Mutating a minibinder against a Haloferax protein phosphatase

The surface this binder covered on a Haloferax protein phosphatase was made mostly of loops. It offered a tyrosine and a methionine to pack against, exposed backbone for hydrogen bonds, and several charged side chains. No experimental data stand behind these structures or binding outcomes; all are predictions.

Target sequence: MDEILSGLYVGTSQDAGNQSLLQTHDIDTIVSLTYADPDGTVPQNTELRSIPMMDGPRNDSDEFDRAVTAVFESVRENNRALVHCSASASRSVAVTAVVVALVEECDIERAFQMVSDSRAVANPHDALRRRAQSSWSERKR

Starting binder, 86 residues: MSKEEKIREVMIEIFKAAGYSDKEIKEYVKLALKYVPKELLELAVLAYEDYSKLLSPKERLEQYKDLSAMLKRLIKKYKEEYEKNQ

Predicted starting complex, target first:
């Protein structure tokens, strides 16, 4: 898993089920964007917030916005958070980019660049990029 | 091919990709067709087709496994709602 901001991580379903990895990084909260549970065991003291959504053009705006809110609140509360989807290339990247834009007070394009700089496999679907831009624009107003 | 026949065939492929046995697949497909609104099953079919066109074989497999989890959640939800309203 890769750290995008201090205490904010993006990872896979395997990372989210890796108890040793989560404990080493003191992950307090997992925001899960998959319908399947994480691959493995989540520590008893780690909060699992399940906000499943589809990748690609059939993503739901309400679920996306709920995920952004959950992650943003976690960061503002100084909780250490992992945002995950299956391979962490699309859904979690797009959600995290909006959070980065809000926290760093930068535009969404710069935020996507920051996520890609820390997460080499980042390759969000165009529909998720558009969703992120809409979510950020609404929140900036 | 009918819409229902297409939905059935795609759901079989989704659960097969997730590693379910033939017996489990038959039961999940039966329950999905019985309890889940057709519109939601059609959404799963469309997602399956999108993944098949856009993703590598490895990436597709992971997304198909997640679609199987989505279908199981829908089956549970709507079966419980049906039983509650009896």
């Amino acid at each position: 898993m890769d750290e995008i901001l201090s205490g904010l991580y993006v990872g896979t379903s395997q990372d989210a089920g890796n108890q040793s990895l989560l404990q080493t990084h003191d992950i307090d909260t997992i925001v899960s964007l998959t319908y399947a549970d994480p691959d493995g065991t989540v520590p008893q003291n780690t909060e699992l917030r399940s906000i499943p959504m589809m990748d690609g053009p059939r993503n739901d705006s309400d679920e996306f916005d709920r995920a952004v809110t959950a992650v943003f609140e976690s960061v503002r509360e100084n909780n250490r958070a992992l945002v995950h989807c299956s391979a962490s290339a699309s859904r979690s990247v797009a959600v995290t980019a909006v959070v980065v834009a809000l926290v760093e007070e930068c535009d969404i394009e710069r935020a996507f660049q920051m996520v890609s700089d820390s997460r080499a496999v980042a390759n969000p679907h165009d529909a998720l990029r558009r969703r992120a831009q809409s979510s950020w624009s609404e929140r900036k107003r | 091919m009918s819409k229902e026949e297409k939905i059935r065939e795609v759901m079989i492929e989704i659960f097969k990709a997730a590693g379910y046995s033939d017996k489990e697949i038959k039961e999940y497909v039966k329950l999905a067709l019985k309890y889940v609104p057709k519109e939601l099953l059609e959404l799963a079919v469309l997602a399956y087709e999108d993944y098949s066109k856009l993703l590598s074989p490895k990436e597709r497999l992971e997304q198909y496994k997640d679609l199987s989890a989505m279908l199981k959640r829908l089956i549970k939800k709507y079966k419980e709602e049906y039983e509650k309203n009896q």

The binder met the target with its third and fourth helices. Helix 3 lay against target M54, D55 and R58, while helix 4 covered target T34, Y35, A36 and R91. Each candidate was made from the current lead, meaning the best design so far, and compared with it. All mutations were in the binder.

Candidate 1. D66N changed a helix 4 aspartate that packed against target T34 and Y35, hydrogen-bonded to the backbone of target Y35 and A36, and formed a salt bridge with target R91. The mutation was predicted to hurt binding badly, and no reliable pose emerged. Asparagine is similar in size but neutral, so the charge probably mattered.

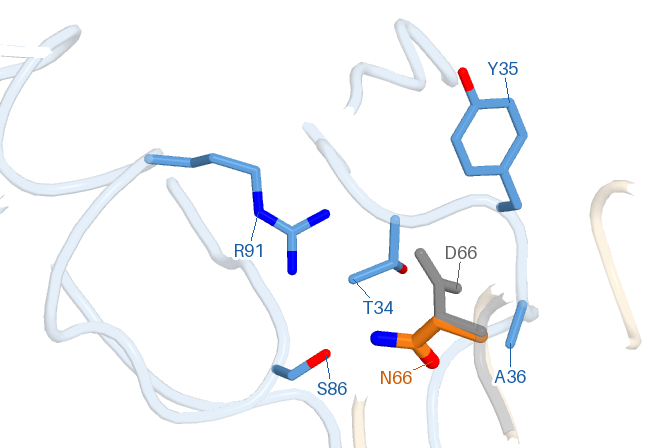
D66N overlaid on the earlier design's pose near target Y35, A36 and R91, with the old side chain gray, the new one orange and target residues blue. Only one of the repeated predictions is pictured each time, with dashes for its possible hydrogen bonds; the description keeps to bonds found in a majority of the models.

Candidate 2. L43F/R73P replaced a helix 3 leucine resting on target M54 and R58, and a helix 4 arginine that lay against target Y35 and hydrogen-bonded to its backbone. Predicted engagement waned sharply, leaving the binder's position uncertain. Proline may have disrupted the helix, though the bulkier phenylalanine could also have contributed.

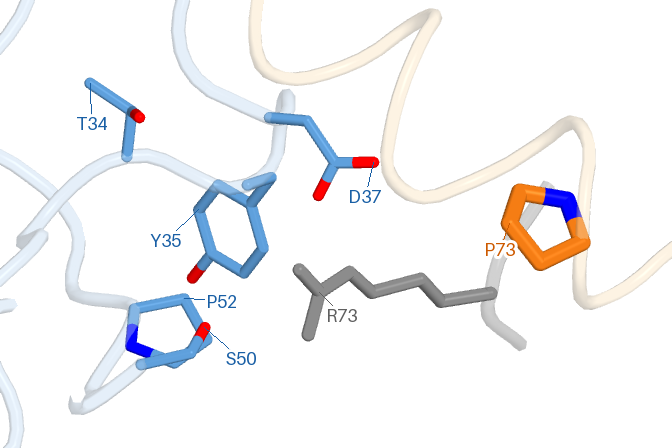
R73P beside target Y35, D37 and P52.

Candidate 3. A47E/D50E altered helix 3, where A47 touched target M54 and D50 formed a salt bridge with target R58. The variant was predicted to bind more loosely than the current lead. Its contacts were uncertain, but a charge beside the methionine or a mismatched reach to the arginine could explain the loss.

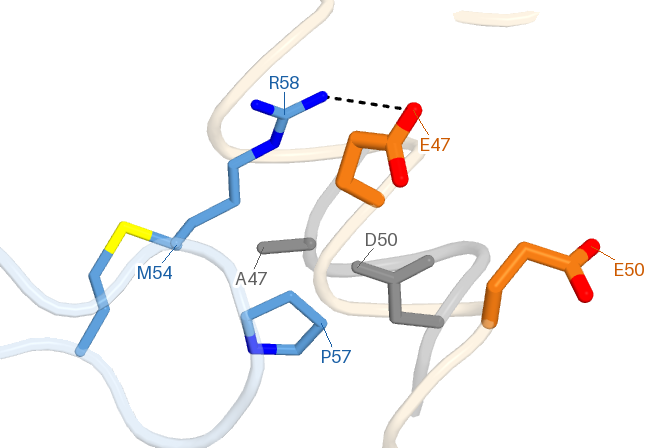
A47E and D50E with target M54, P57 and R58.

Candidate 4. E62Q neutralized a helix 4 glutamate that only grazed target S86. When binding was computed, the mutation hurt it. There was no dependable pose, and so faint a contact explains little, although the result suggests that the negative charge was useful.

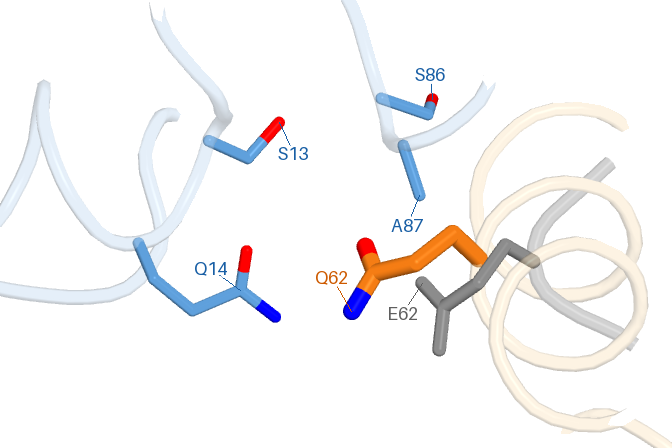
E62Q near target S86 and A87.

Candidate 5. L46I/A47R changed helix 3 neighbors that rested on target R58 and M54, respectively. Modelled engagement fell steeply, and the binder could not be placed reliably. The new arginine may have been crowded or repelled by target R58, and isoleucine suits a helix less well than leucine.

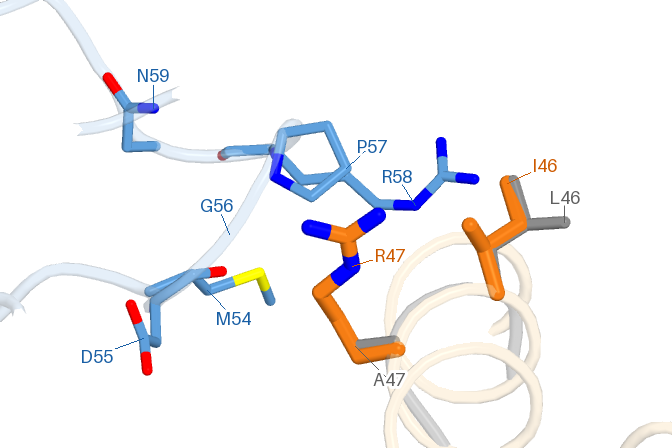
L46I and A47R overlaid on the earlier design's pose near target M54, D55 and R58.

Candidate 6. D66E lengthened the acid that contacted target T34, Y35, A36 and R91. This variant was predicted to bind more tightly and became the current lead. E66 kept the packing, backbone hydrogen bonds and salt bridge, while binder Q63 lost its hydrogen bond to target R91. The contacts alone do not explain the gain; perhaps the extra methylene let the carboxylate reach the same partners with less strain.

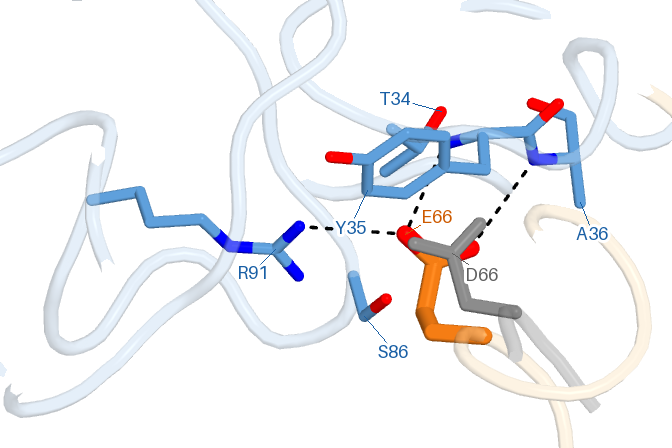
D66E among target T34, Y35, A36 and R91.

Candidate 7. L54N put a polar residue in place of a binder loop leucine that brushed target H125. It was predicted to hurt binding greatly and gave no trustworthy pose. That marginal contact hardly accounts for the loss, so the leucine may have supported the binder's own shape.

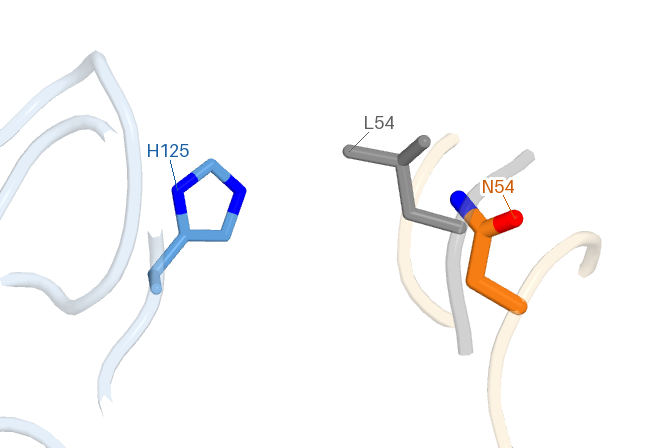
Binder L54N beside target H125.

Candidate 8. R73E reversed the charge of the arginine that held target Y35 and, in the current lead, also formed a salt bridge with target D37. Computed engagement dropped sharply, with no clear bound arrangement. Glutamate would probably repel that aspartate, and it cannot donate arginine's hydrogen bond to the backbone.

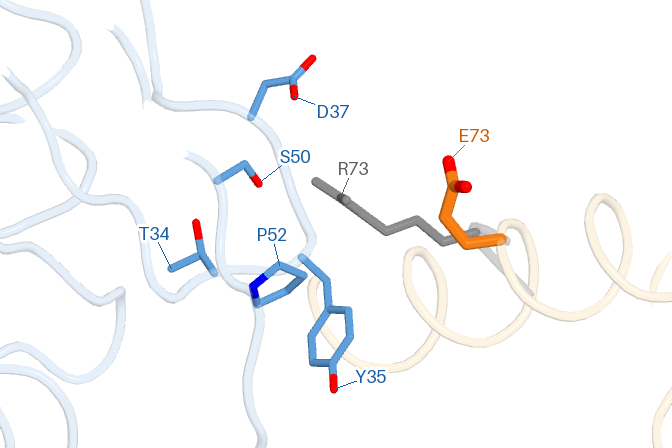
R73E with target Y35 and D37.

Candidate 9. A47N/E62K replaced the alanine against target M54 and the glutamate at the edge of target S86. The prediction was for much looser binding than the current lead's, and the new contacts were unresolved. Either a polar amide beside methionine or the charge reversal could have been responsible.

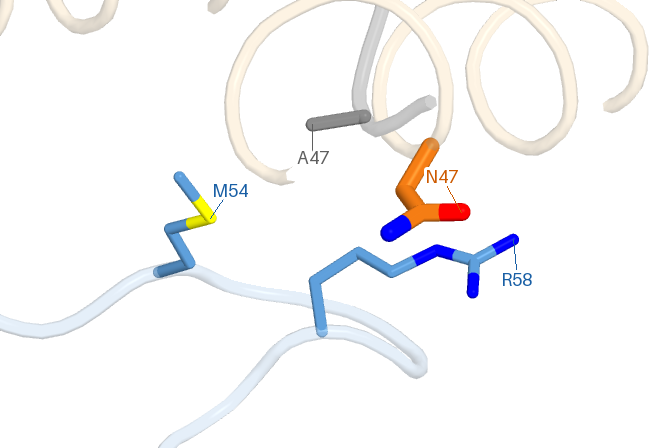
A47N overlaid on the earlier design's pose near target M54 and R58.

Candidate 10. A69P changed a helix 4 alanine nestled against target Y35 and A36. In the model it hurt binding severely, and no convincing pose was found. Proline lacks the backbone NH that a helix relies on, so it probably distorted the stretch carrying binder E66 and R73.

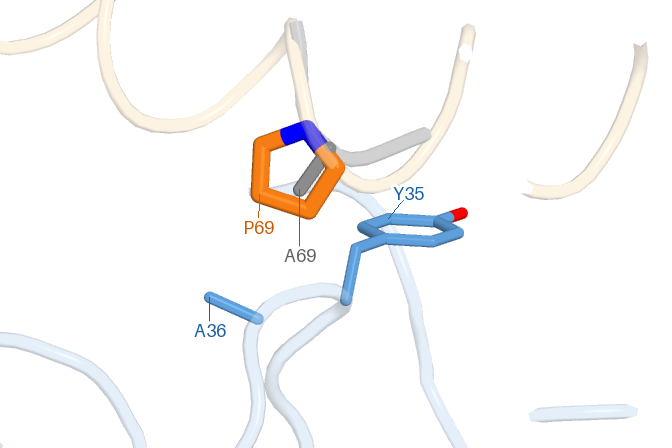
A69P overlaid on the earlier design's pose beside target Y35 and A36.

Candidate 11. E59Y replaced a helix 4 glutamate that had no consistent contact with the target. Predicted engagement intensified greatly, making this the current lead. Y59 hydrogen-bonded to target D55, and binder E66 now also packed against target R91. The swap likely helped both by supplying a hydrogen-bond donor and by removing a negative charge near the target's aspartate.

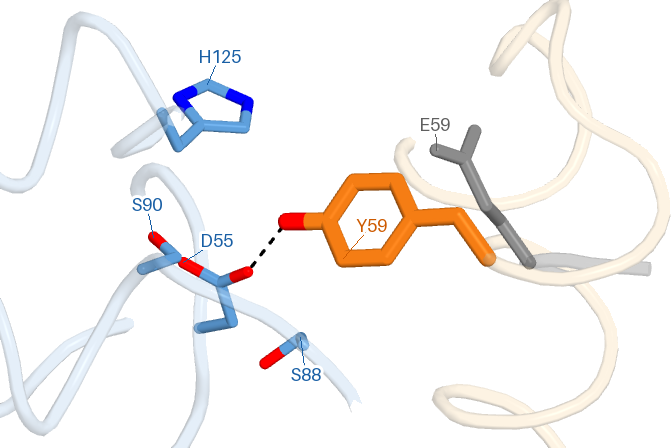
E59Y near target D55, S90 and H125.

Candidate 12. E62H/A69M changed the glutamate now resting on target A87 and the alanine against target Y35 and A36. The variant was expected to bind far more loosely than the current lead. H62 hydrogen-bonded to target S86, and M69 kept the alanine's partners. However, target D55 lost its packing with binder Y51 and its hydrogen bond with binder Y59, and binder E66 no longer packed against target R91. Those losses may have outweighed the new bond.

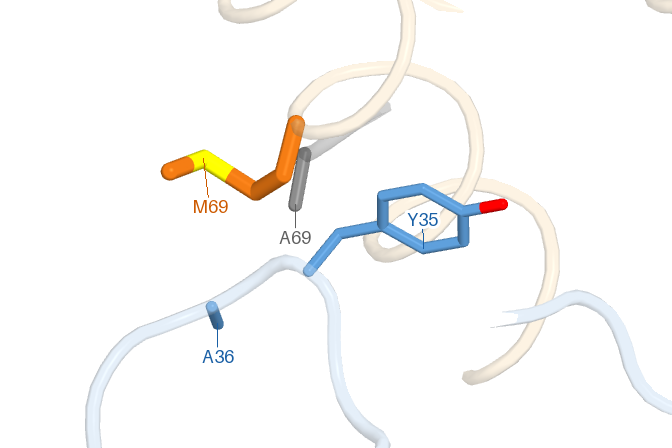
A69M beside target Y35 and A36.

Candidate 13. A47Y/Y51R altered helix 3, where A47 now only skimmed target M54 and R58, while Y51 lay against target D55 and hydrogen-bonded to its backbone. The pair was predicted to hurt binding badly. Y47 packed against target M54 and bonded to the backbone of target D55, R51 formed a salt bridge with that aspartate, and binder R73 reached target P52. But the pose shifted, and the Y59 hydrogen bond and E66 packing gained in candidate 11 disappeared, which plausibly cost more than the new contacts returned.

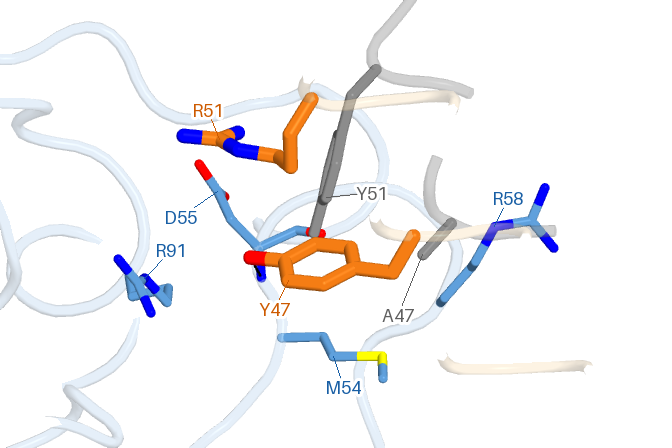
A47Y and Y51R with target M54, D55, R58 and R91.

Candidate 14. A69F put an aromatic ring where alanine met target Y35 and A36. Modelled engagement stayed about the same, and the mutation was not kept. F69 touched the same residues, suggesting that there was room for bulk here but little to gain from it.

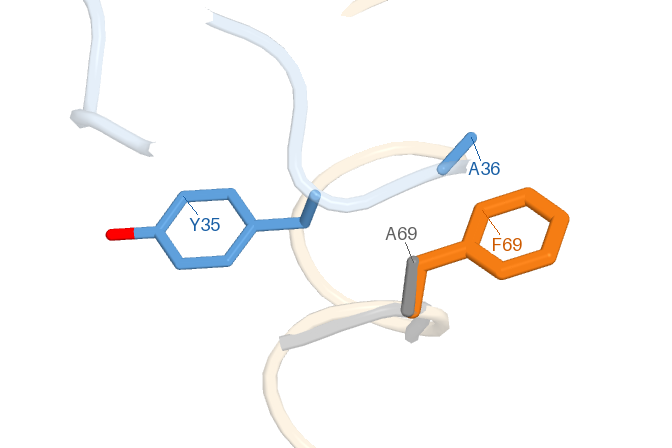
A69F next to target Y35 and A36.

Candidate 15. E62Y/R73T replaced the glutamate on target A87 and the arginine gripping target Y35 and D37. Predicted binding was far looser than the current lead's, without a reliable pose. Threonine cannot make the arginine's salt bridge, though losing the acid at binder position 62 may have mattered too.

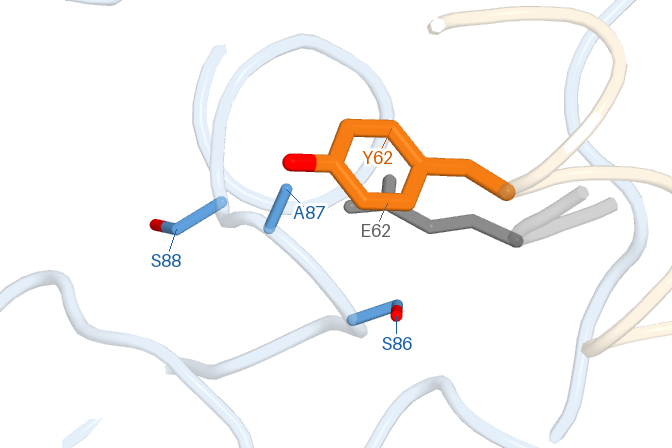
E62Y near target S86, A87 and S88.

Candidate 16. D50Y/A69I changed the aspartate paired with target R58 and the alanine on target Y35 and A36. Together they hurt computed binding greatly and left the placement in doubt. Since binder position 69 had tolerated phenylalanine, the missing salt bridge is a reasonable suspect, but isoleucine's branching close to the backbone cannot be ruled out.

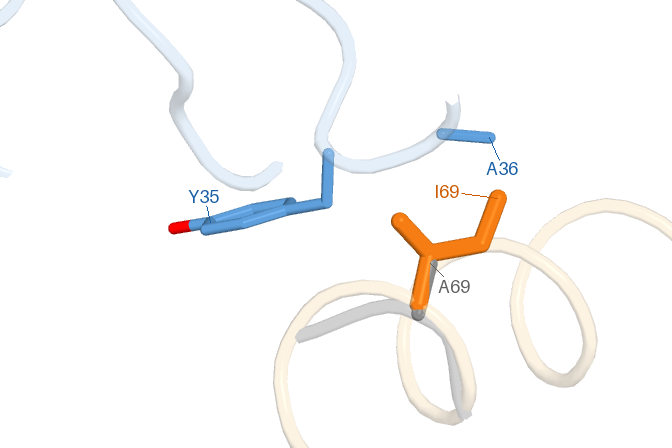
A69I overlaid on the earlier design's pose near target Y35 and A36.

Candidate 17. S56D/Q63N changed a loop serine with no lasting target contact and a helix 4 glutamine that lightly touched target D55 and R91. Predicted engagement intensified, and both mutations were kept. D56 still had no steady partner and N63 only grazed target D55, but binder Y59 now packed against that aspartate. The shorter N63 may have let the ring settle, although neither mutation was tested alone.

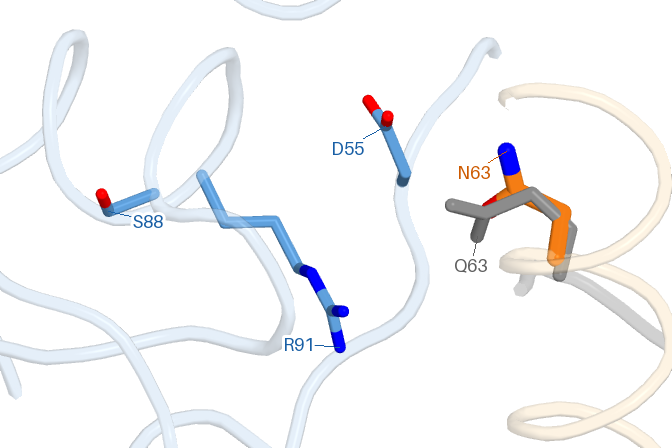
Q63N with target D55, S88 and R91.

The best design overall was candidate 17, carrying S56D/E59Y/Q63N/D66E. It was predicted to bind far better than the starting design, with a confidently modelled interface.

Final sequence: MSKEEKIREVMIEIFKAAGYSDKEIKEYVKLALKYVPKELLELAVLAYEDYSKLLDPKYRLENYKELSAMLKRLIKKYKEEYEKNQ

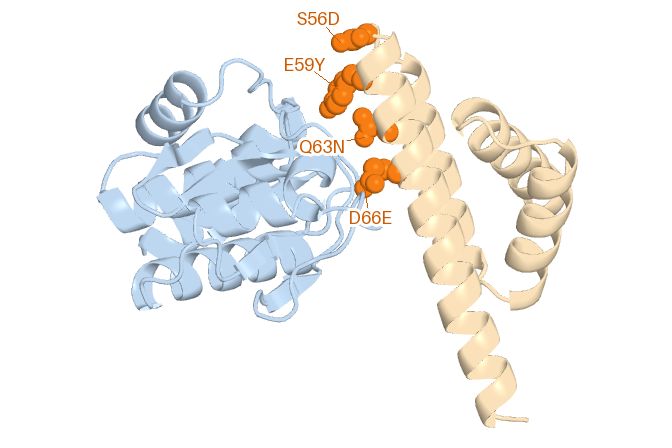
The final complex, with the target pale blue, the binder pale orange and the side chains changed from the start shown as orange spheres.

For this target, the predictions favored a helix 4 anchored by glutamate at binder position 66, reaching target R91 and the backbone of target Y35 and A36. Binder A69, M70 and R73 packed around that tyrosine, with the arginine also pairing with target D37, while glutamate at binder position 62 met target S86 and A87. On helix 3, they favored keeping L43 and L46 against the patch formed by target M54 and R58, and D50 as the arginine's charge partner. Target D55 was best served by tyrosines at binder positions 51 and 59, each offering a ring and a hydrogen bond.

The predictions argued against neutralizing binder positions 62 or 66, reversing the charge at 73, putting proline in helix 4 or swapping the loop leucine at 54 for asparagine. Larger residues at binder position 47 also fared poorly, though only ever alongside another mutation. Above all, new contacts did not pay when they came at the expense of the hold on target D55 and R91.